The target was a stress-response A/B barrel domain-containing protein from Actinomycetes: MFRHVVMFTWTEAATEDQKTEVATRLRELPAVIGELRDYVVGADAGINEGNYDFAVVADFDSPEDYLVYRDHPTHRAVIAEFIAPIVASRAAVQYAF

The starting binder was an antibody Fv: VH: QVQLQQSGPRLVRPSQTLSLTCAISGDSISKTLNIWSWIRQSPSRGLEWLGRTYYSTKWRNDYAVSVKSRITVNPDTSRNQFTLQLNSVTPEDTALYYCARTSTSIGPFVLDYWGQGTLVTVSS VL: QSALTQPASVSGSPGQSITISCTGTSSDTRYFQLVSWYQQHPDKAPKVLLYDVSKRPSGVSSRFSGSKSGNTASLTISGLQAEDQADYHCSSAIKNQGLVFGGGTKLTVL

In silico complex, binder last:
Amino acid sequence: MFRHVVMFTWTEAATEDQKTEVATRLRELPAVIGELRDYVVGADAGINEGNYDFAVVADFDSPEDYLVYRDHPTHRAVIAEFIAPIVASRAAVQYAF
Amino acid sequence: QVQLQQSGPRLVRPSQTLSLTCAISGDSISKTLNIWSWIRQSPSRGLEWLGRTYYSTKWRNDYAVSVKSRITVNPDTSRNQFTLQLNSVTPEDTALYYCARTSTSIGPFVLDYWGQGTLVTVSS
Amino acid sequence: QSALTQPASVSGSPGQSITISCTGTSSDTRYFQLVSWYQQHPDKAPKVLLYDVSKRPSGVSSRFSGSKSGNTASLTISGLQAEDQADYHCSSAIKNQGLVFGGGTKLTVL
């Protein structure tokens, strides 16, 4: 099993509609990318100061399956059209389990 | 002005391989945001998605479960086209075959341009 | 593979509004989120009318609208015209099944 975890902060100009759209478009990916074994996304709950704003947890059978997801045309379109316009920072970690 | 032009035999004998070609003009098969599909239509089953090809680190395929053991979809970047091969055909494979494009600029799994259709009859 | 159910036919008179339904199964293993609609005139390839439930591509009339409630998507055609007489197909992406189409609906304009 291989897990990819990524977190984002949004720019101050990002609207609530734009943030909701990101979650909606990402939640559609499991229907079009068969290599996604599990896929969970969500906005930060707002409990602790200093947290990132949004997280994606994606599970695959292998690192090779993650690469198919990374470079998948549909995933790249979501990044370019919905994430890139509002993202301020990104952090990621990946590990076998 | 994207156009998809289909070609291939219209009569195929049972147990042989059905082969069709979809030539692309006004677009490039090599654009990394494009996905290329084959669909067929019959009176008994309506529209059926058969499979697709796309580039992600290399050329990849997804196929419908119903034909997965018999189907191959291949890109041909030098001729700006892609092909369908369906092995071991039976009369149940008689259908109107279409190629189509998905452009991620509209959305995933949206078939925004279609070929003209090729009626393939499987009969002895 | 008919995971999407459409009525076989529907009819209406010019100027009326009509609605075509597309109902998915209630299986938890299926996603009914990427709904598109296609119009198909006789001897022609399908043409996309709506995607993402309700979005119209450039050049598609605002007389065509879409909605979704639960496991049912709807295509509504307002101000019905003779040229709307065609077959209408819904589709959805379903995990591990790819793209699935409904059985199609023949619209007759009387």

Binder residues are marked HC (heavy chain) or LC (light chain) and numbered sequentially along each chain; unmarked residues belong to the target. All structures and binding outcomes here were computed, not measured.

The site was largely helical. Along one stretch, CDR-H1 and CDR-H2 contacted Leu67, Val68, Asp71, His72, Pro73 and Arg76. Along another, the light chain met charged Glu21, Arg25 and Glu28 and nonpolar Ala31. CDR-H3 spanned the two, touching Val32 and Thr74. Each design was built on the best so far, the incumbent, and compared with it.

The first edit, LC aspartate 52 to glutamate in CDR-L2, was disfavored by the calculation. The aspartate had formed a salt bridge with Arg25 while lying near the like-charged Glu28. A longer acid may have fitted poorly between these charges, but the variant had no reliable pose to examine.

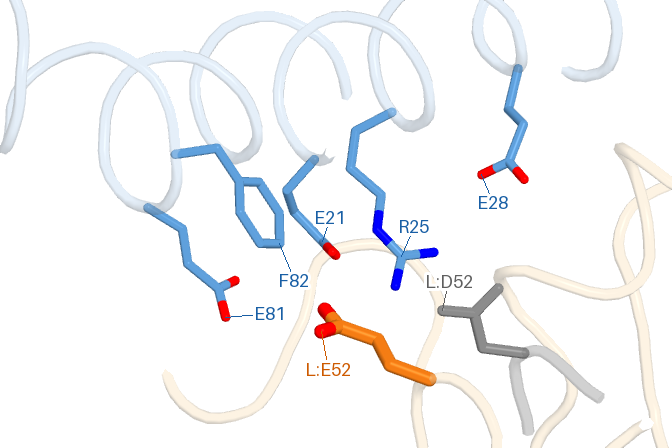
LC aspartate 52 to glutamate near Glu21, Arg25 and Glu28, with the old side chain gray, the new one orange and target residues blue. Throughout, dashed lines are the polar contacts of just the one model drawn; the text counts only contacts that most of the models share.

Changing HC proline 108 to glycine in CDR-H3 made predicted binding much stronger, and this design became the incumbent. Proline had rested against Thr74, whereas glycine only grazed Thr74 and Val32. Elsewhere, HC Leu33 gained packing against Ala77. Removing the rigid ring plausibly let the loop settle more comfortably.

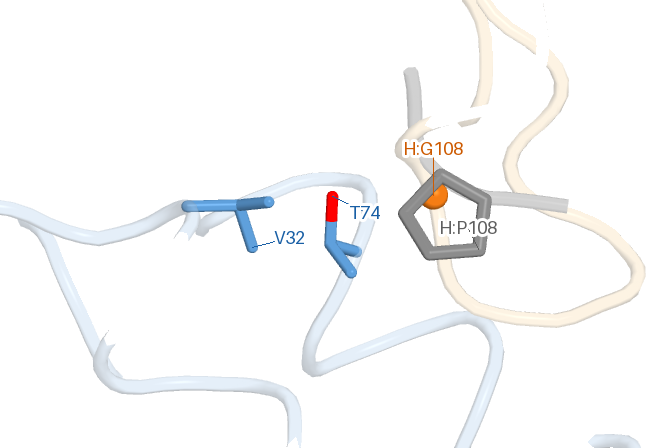
HC proline 108 to glycine, with Val32 and Thr74.

Together, HC phenylalanine 109 to leucine in CDR-H3 and LC leucine 34 to phenylalanine in CDR-L1 were strongly favored, and both were kept. HC Phe109 had only brushed Glu28 and Val32; the leucine packed against both and against Ala31. LC Phe34 extended its position's reach from Glu28 to Thr24 and Arg27. The backbones of HC Gly108 and HC Leu109 gained hydrogen bonds to Glu28, although some packing on Pro73 disappeared. This design alone could not divide the credit.

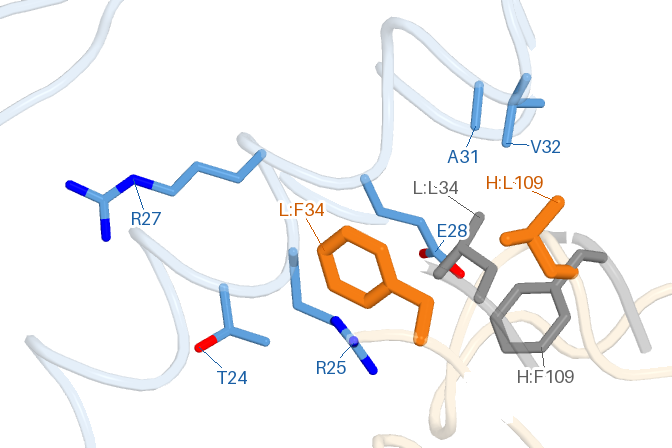
LC leucine 34 to phenylalanine and HC phenylalanine 109 to leucine, with Thr24, Arg27, Glu28, Ala31 and Val32.

With LC phenylalanine 34 to asparagine, predicted binding was weaker. The small polar side chain still met Glu28 but lost Thr24 and Arg27, and the CDR-H3 backbone bonds to Glu28 vanished. This suggested that the ring also supported the neighboring loop's fit.

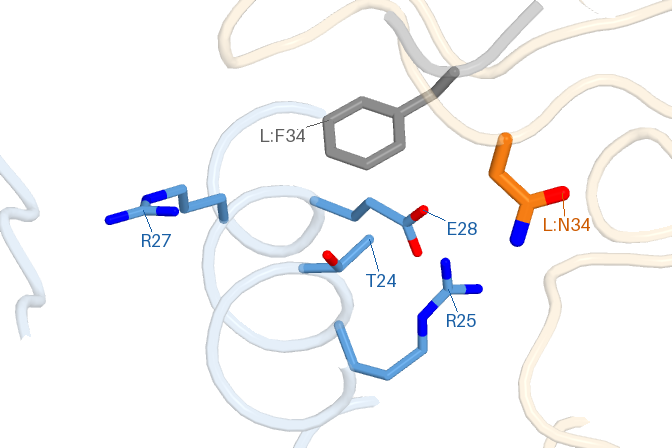
LC phenylalanine 34 to asparagine, beside Thr24, Arg27 and Glu28.

Pairing HC leucine 109 to tryptophan with LC phenylalanine 34 to arginine was strongly disfavored. Both original residues had packed around Glu28, and their replacements could not be placed with confidence. Crowding by tryptophan or repulsion between the new arginine and Arg27 were possible, unconfirmed causes.

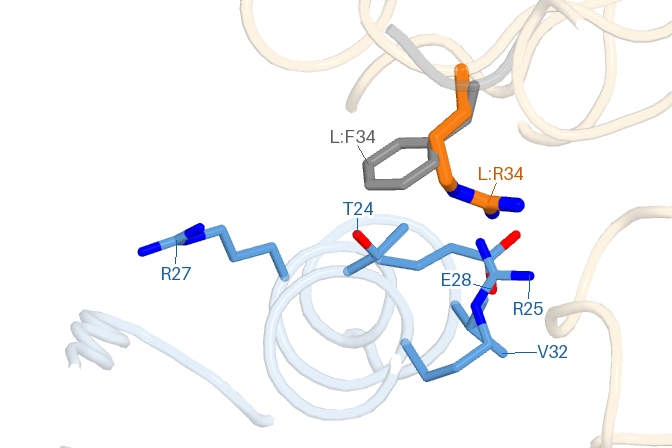
LC phenylalanine 34 to arginine, laid onto the incumbent's pose, with Thr24, Arg27 and Glu28.

In CDR-H2, HC tyrosine 55 to phenylalanine weakened predicted binding. Either ring made only glancing contact with Asp71 and Pro73, so the contacts did not explain why losing the hydroxyl mattered.

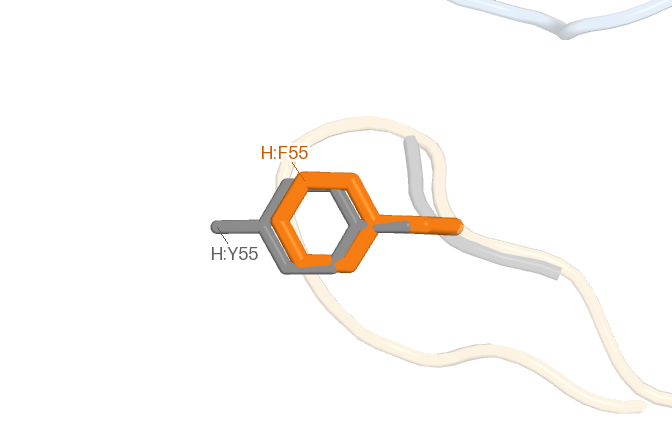
A close-up of HC tyrosine 55 to phenylalanine.

HC arginine 52 to methionine, in the same loop, was disfavored by the calculation. Arginine had donated a hydrogen bond to the Val32 backbone, which methionine's side chain cannot do. Methionine made no lasting target contact, and HC Leu109 also lost its hold on Glu28 and Ala31.

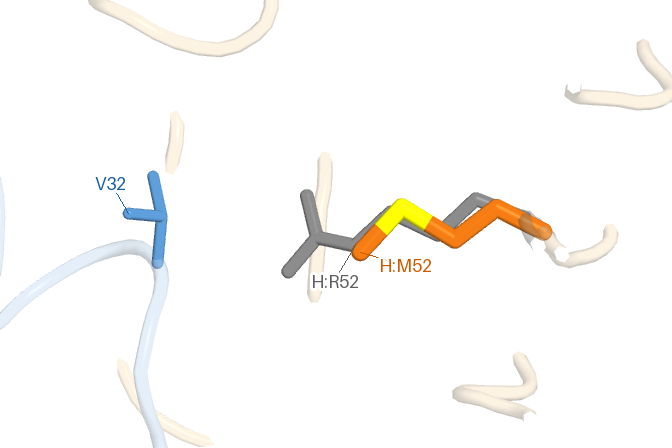
HC arginine 52 to methionine, with Val32.

The next design combined HC asparagine 34 to tyrosine in CDR-H1 with LC leucine 99 to isoleucine in CDR-L3. Predicted binding was stronger, and it became the incumbent. HC position 34 only skimmed Pro73 before and after, while LC position 99 had no persistent contact. HC Ser56 shifted its packing from Asp71 to Val68, and HC Leu33 lost Arg76 and Ala77. These changes neither explained the gain nor assigned it to one edit.

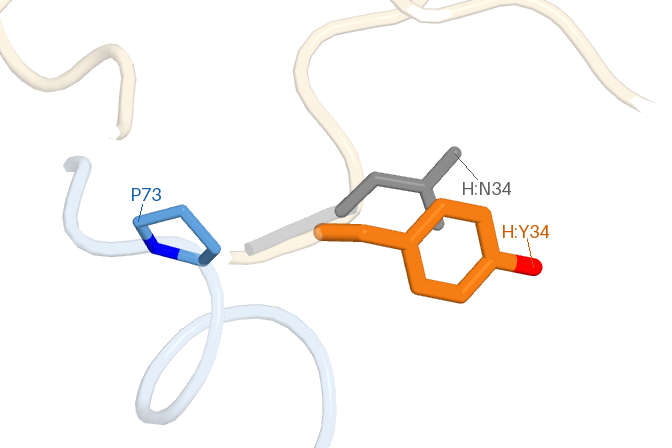
HC asparagine 34 to tyrosine, with Pro73.

Changing HC arginine 52 to tyrosine left predicted binding much weaker. The ring hardly reached Val32 and did not reproduce arginine's hydrogen bond. The bonds from HC Thr104 to Glu81 and HC Leu109 to Glu28 also went, consistent with arginine helping to position the wider interface.

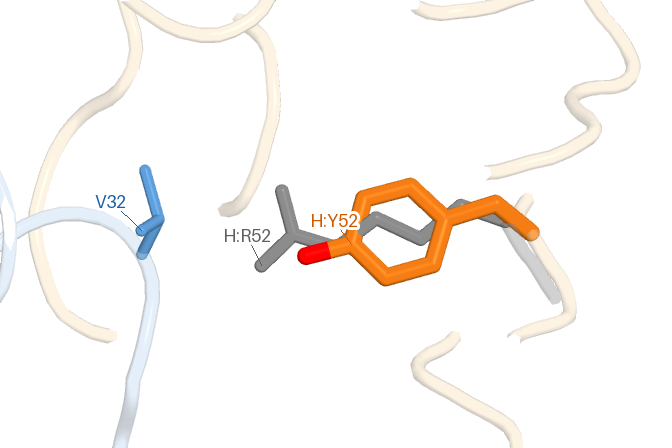
HC arginine 52 to tyrosine, beside Val32.

LC phenylalanine 34 to leucine, restoring the starting residue, was strongly disfavored. Leucine kept Glu28 but lost Arg27, and CDR-H3 lost its hydrogen bonds to Glu28 and Glu81. By isolating half of the earlier paired edit, this design showed that phenylalanine mattered in its own right; being hydrophobic was apparently not enough.

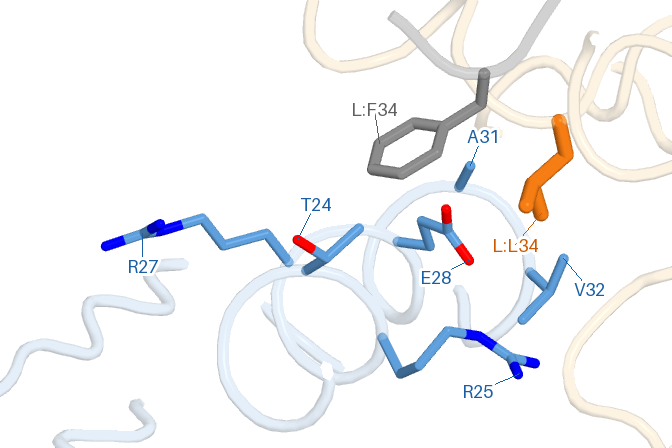
LC phenylalanine 34 to leucine, with Thr24, Arg27, Glu28 and Ala31.

When HC glycine 108 to alanine accompanied LC phenylalanine 34 to leucine, predicted binding was much weaker. Alanine leaned on Thr74 but lacked glycine's backbone bond to Glu28, while leucine reached Thr24 and Glu28 without Arg27. Since the LC edit alone had been very costly, alanine's share remained uncertain.

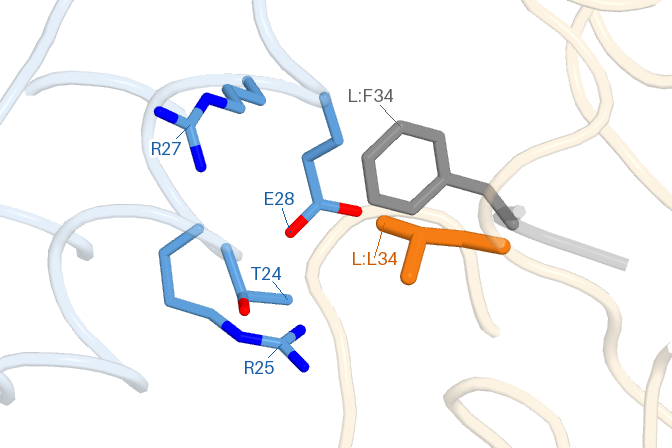
LC phenylalanine 34 to leucine in the paired design, with Thr24, Arg27 and Glu28.

HC aspartate 112 to alanine in CDR-H3 was favored by the calculation and carried forward. Neither residue steadily touched the target. However, the HC Ile106 backbone gained a hydrogen bond to Arg25, HC Thr104 packed against Glu81, and HC Leu33 regained Arg76. The benefit was probably indirect, perhaps through a change in loop shape.

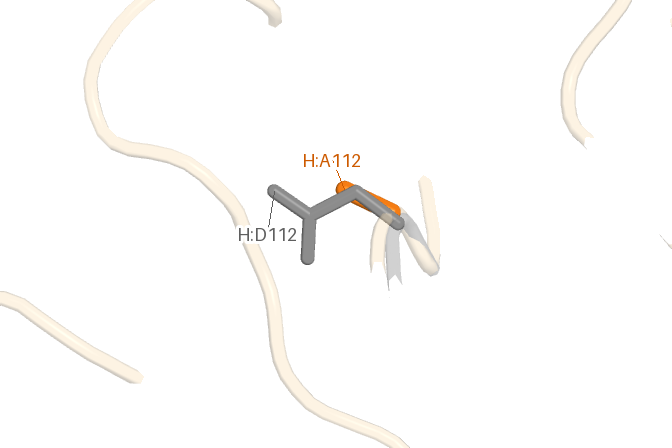
A close-up of HC aspartate 112 to alanine.

After LC tyrosine 31 to phenylalanine in CDR-L1, predicted binding was essentially unchanged, so the incumbent stayed. Both rings lay against Pro30 and Ala31, suggesting that the hydroxyl contributed little at this nonpolar patch.

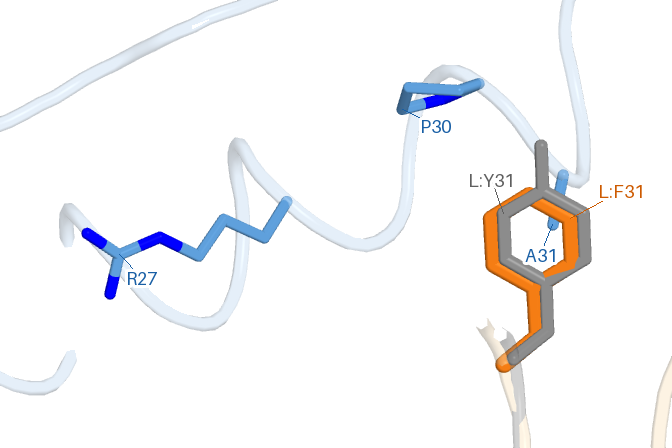
LC tyrosine 31 to phenylalanine, with Arg27, Pro30 and Ala31.

LC phenylalanine 34 to alanine was strongly disfavored. The methyl group touched only Glu28, giving up Thr24 and Arg27. As with asparagine and leucine, the CDR-H3 backbone bonds to Glu28 disappeared, again pointing to a supporting role for the ring.

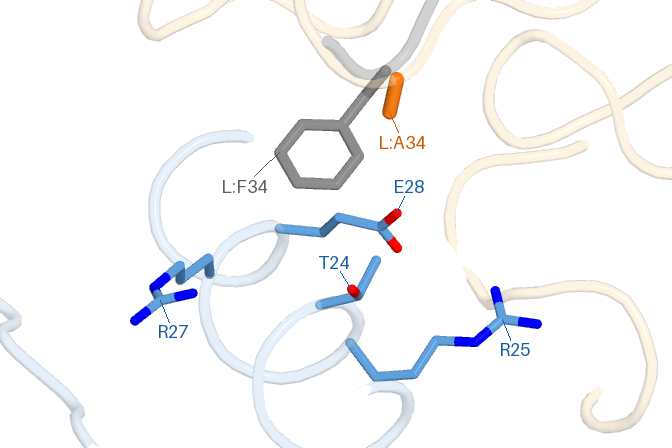
LC phenylalanine 34 to alanine, near Thr24, Arg27 and Glu28.

Combining HC glycine 107 to lysine with HC leucine 109 to arginine made predicted binding much weaker. Glycine had lightly touched Arg25 and Glu28, whereas lysine found no stable partner. Arginine formed a salt bridge with Glu28, but leucine's packing on Ala31 and Val32 was lost, along with the loop's backbone bonds to Glu28 and its Glu81 contacts. The new charge pair apparently could not compensate, though neither edit was tested alone.

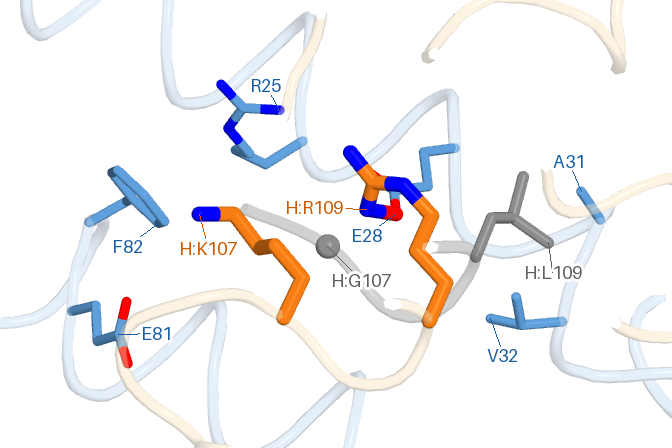
HC glycine 107 to lysine and HC leucine 109 to arginine, with Arg25, Glu28, Ala31, Val32 and Glu81.

The best design overall carried HC Tyr34, HC Gly108, HC Leu109, HC Ala112, LC Phe34 and LC Ile99. Its interface was confidently modelled, and its predicted binding was much stronger than that of the starting Fv.

Its sequence was: VH: QVQLQQSGPRLVRPSQTLSLTCAISGDSISKTLYIWSWIRQSPSRGLEWLGRTYYSTKWRNDYAVSVKSRITVNPDTSRNQFTLQLNSVTPEDTALYYCARTSTSIGGLVLAYWGQGTLVTVSS VL: QSALTQPASVSGSPGQSITISCTGTSSDTRYFQFVSWYQQHPDKAPKVLLYDVSKRPSGVSSRFSGSKSGNTASLTISGLQAEDQADYHCSSAIKNQGIVFGGGTKLTVL

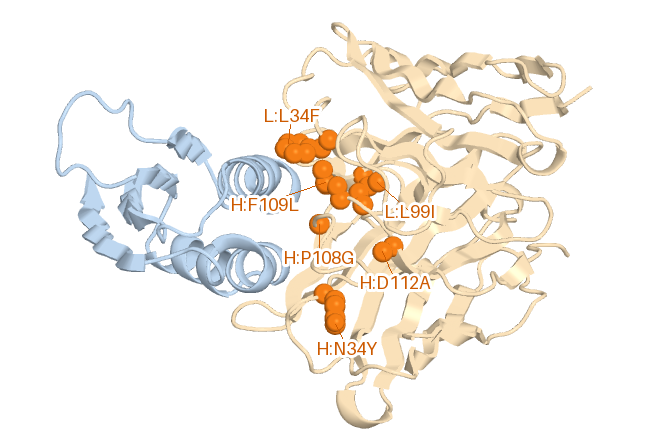
The whole final complex, with the target pale blue, the binder pale orange and side chains that differ from the start as orange spheres.

Against this target, the predictions favored a close fit around Glu28: an aromatic ring at LC 34 spanning Thr24, Arg27 and Glu28, a flexible glycine at HC 108, and CDR-H3 backbone hydrogen bonds to Glu28. A medium-sized hydrophobic leucine at HC 109 suited Ala31 and Val32, although its effect was never isolated. Around that center, they favored arginine at HC 52 for the Val32 backbone and aspartate at LC 52 for Arg25, and accepted either tyrosine or phenylalanine at LC 31. Tyrosine at HC 55, alanine at HC 112 and the pairing of HC Tyr34 with LC Ile99 were preferred for less visible reasons.

The calculations argued against smaller side chains at LC 34, proline at HC 108, a longer acid at LC 52 and giving up the hydrogen bond from HC Arg52. They also disfavored combinations that placed extra bulk or positive charge around Glu28, even when a salt bridge resulted.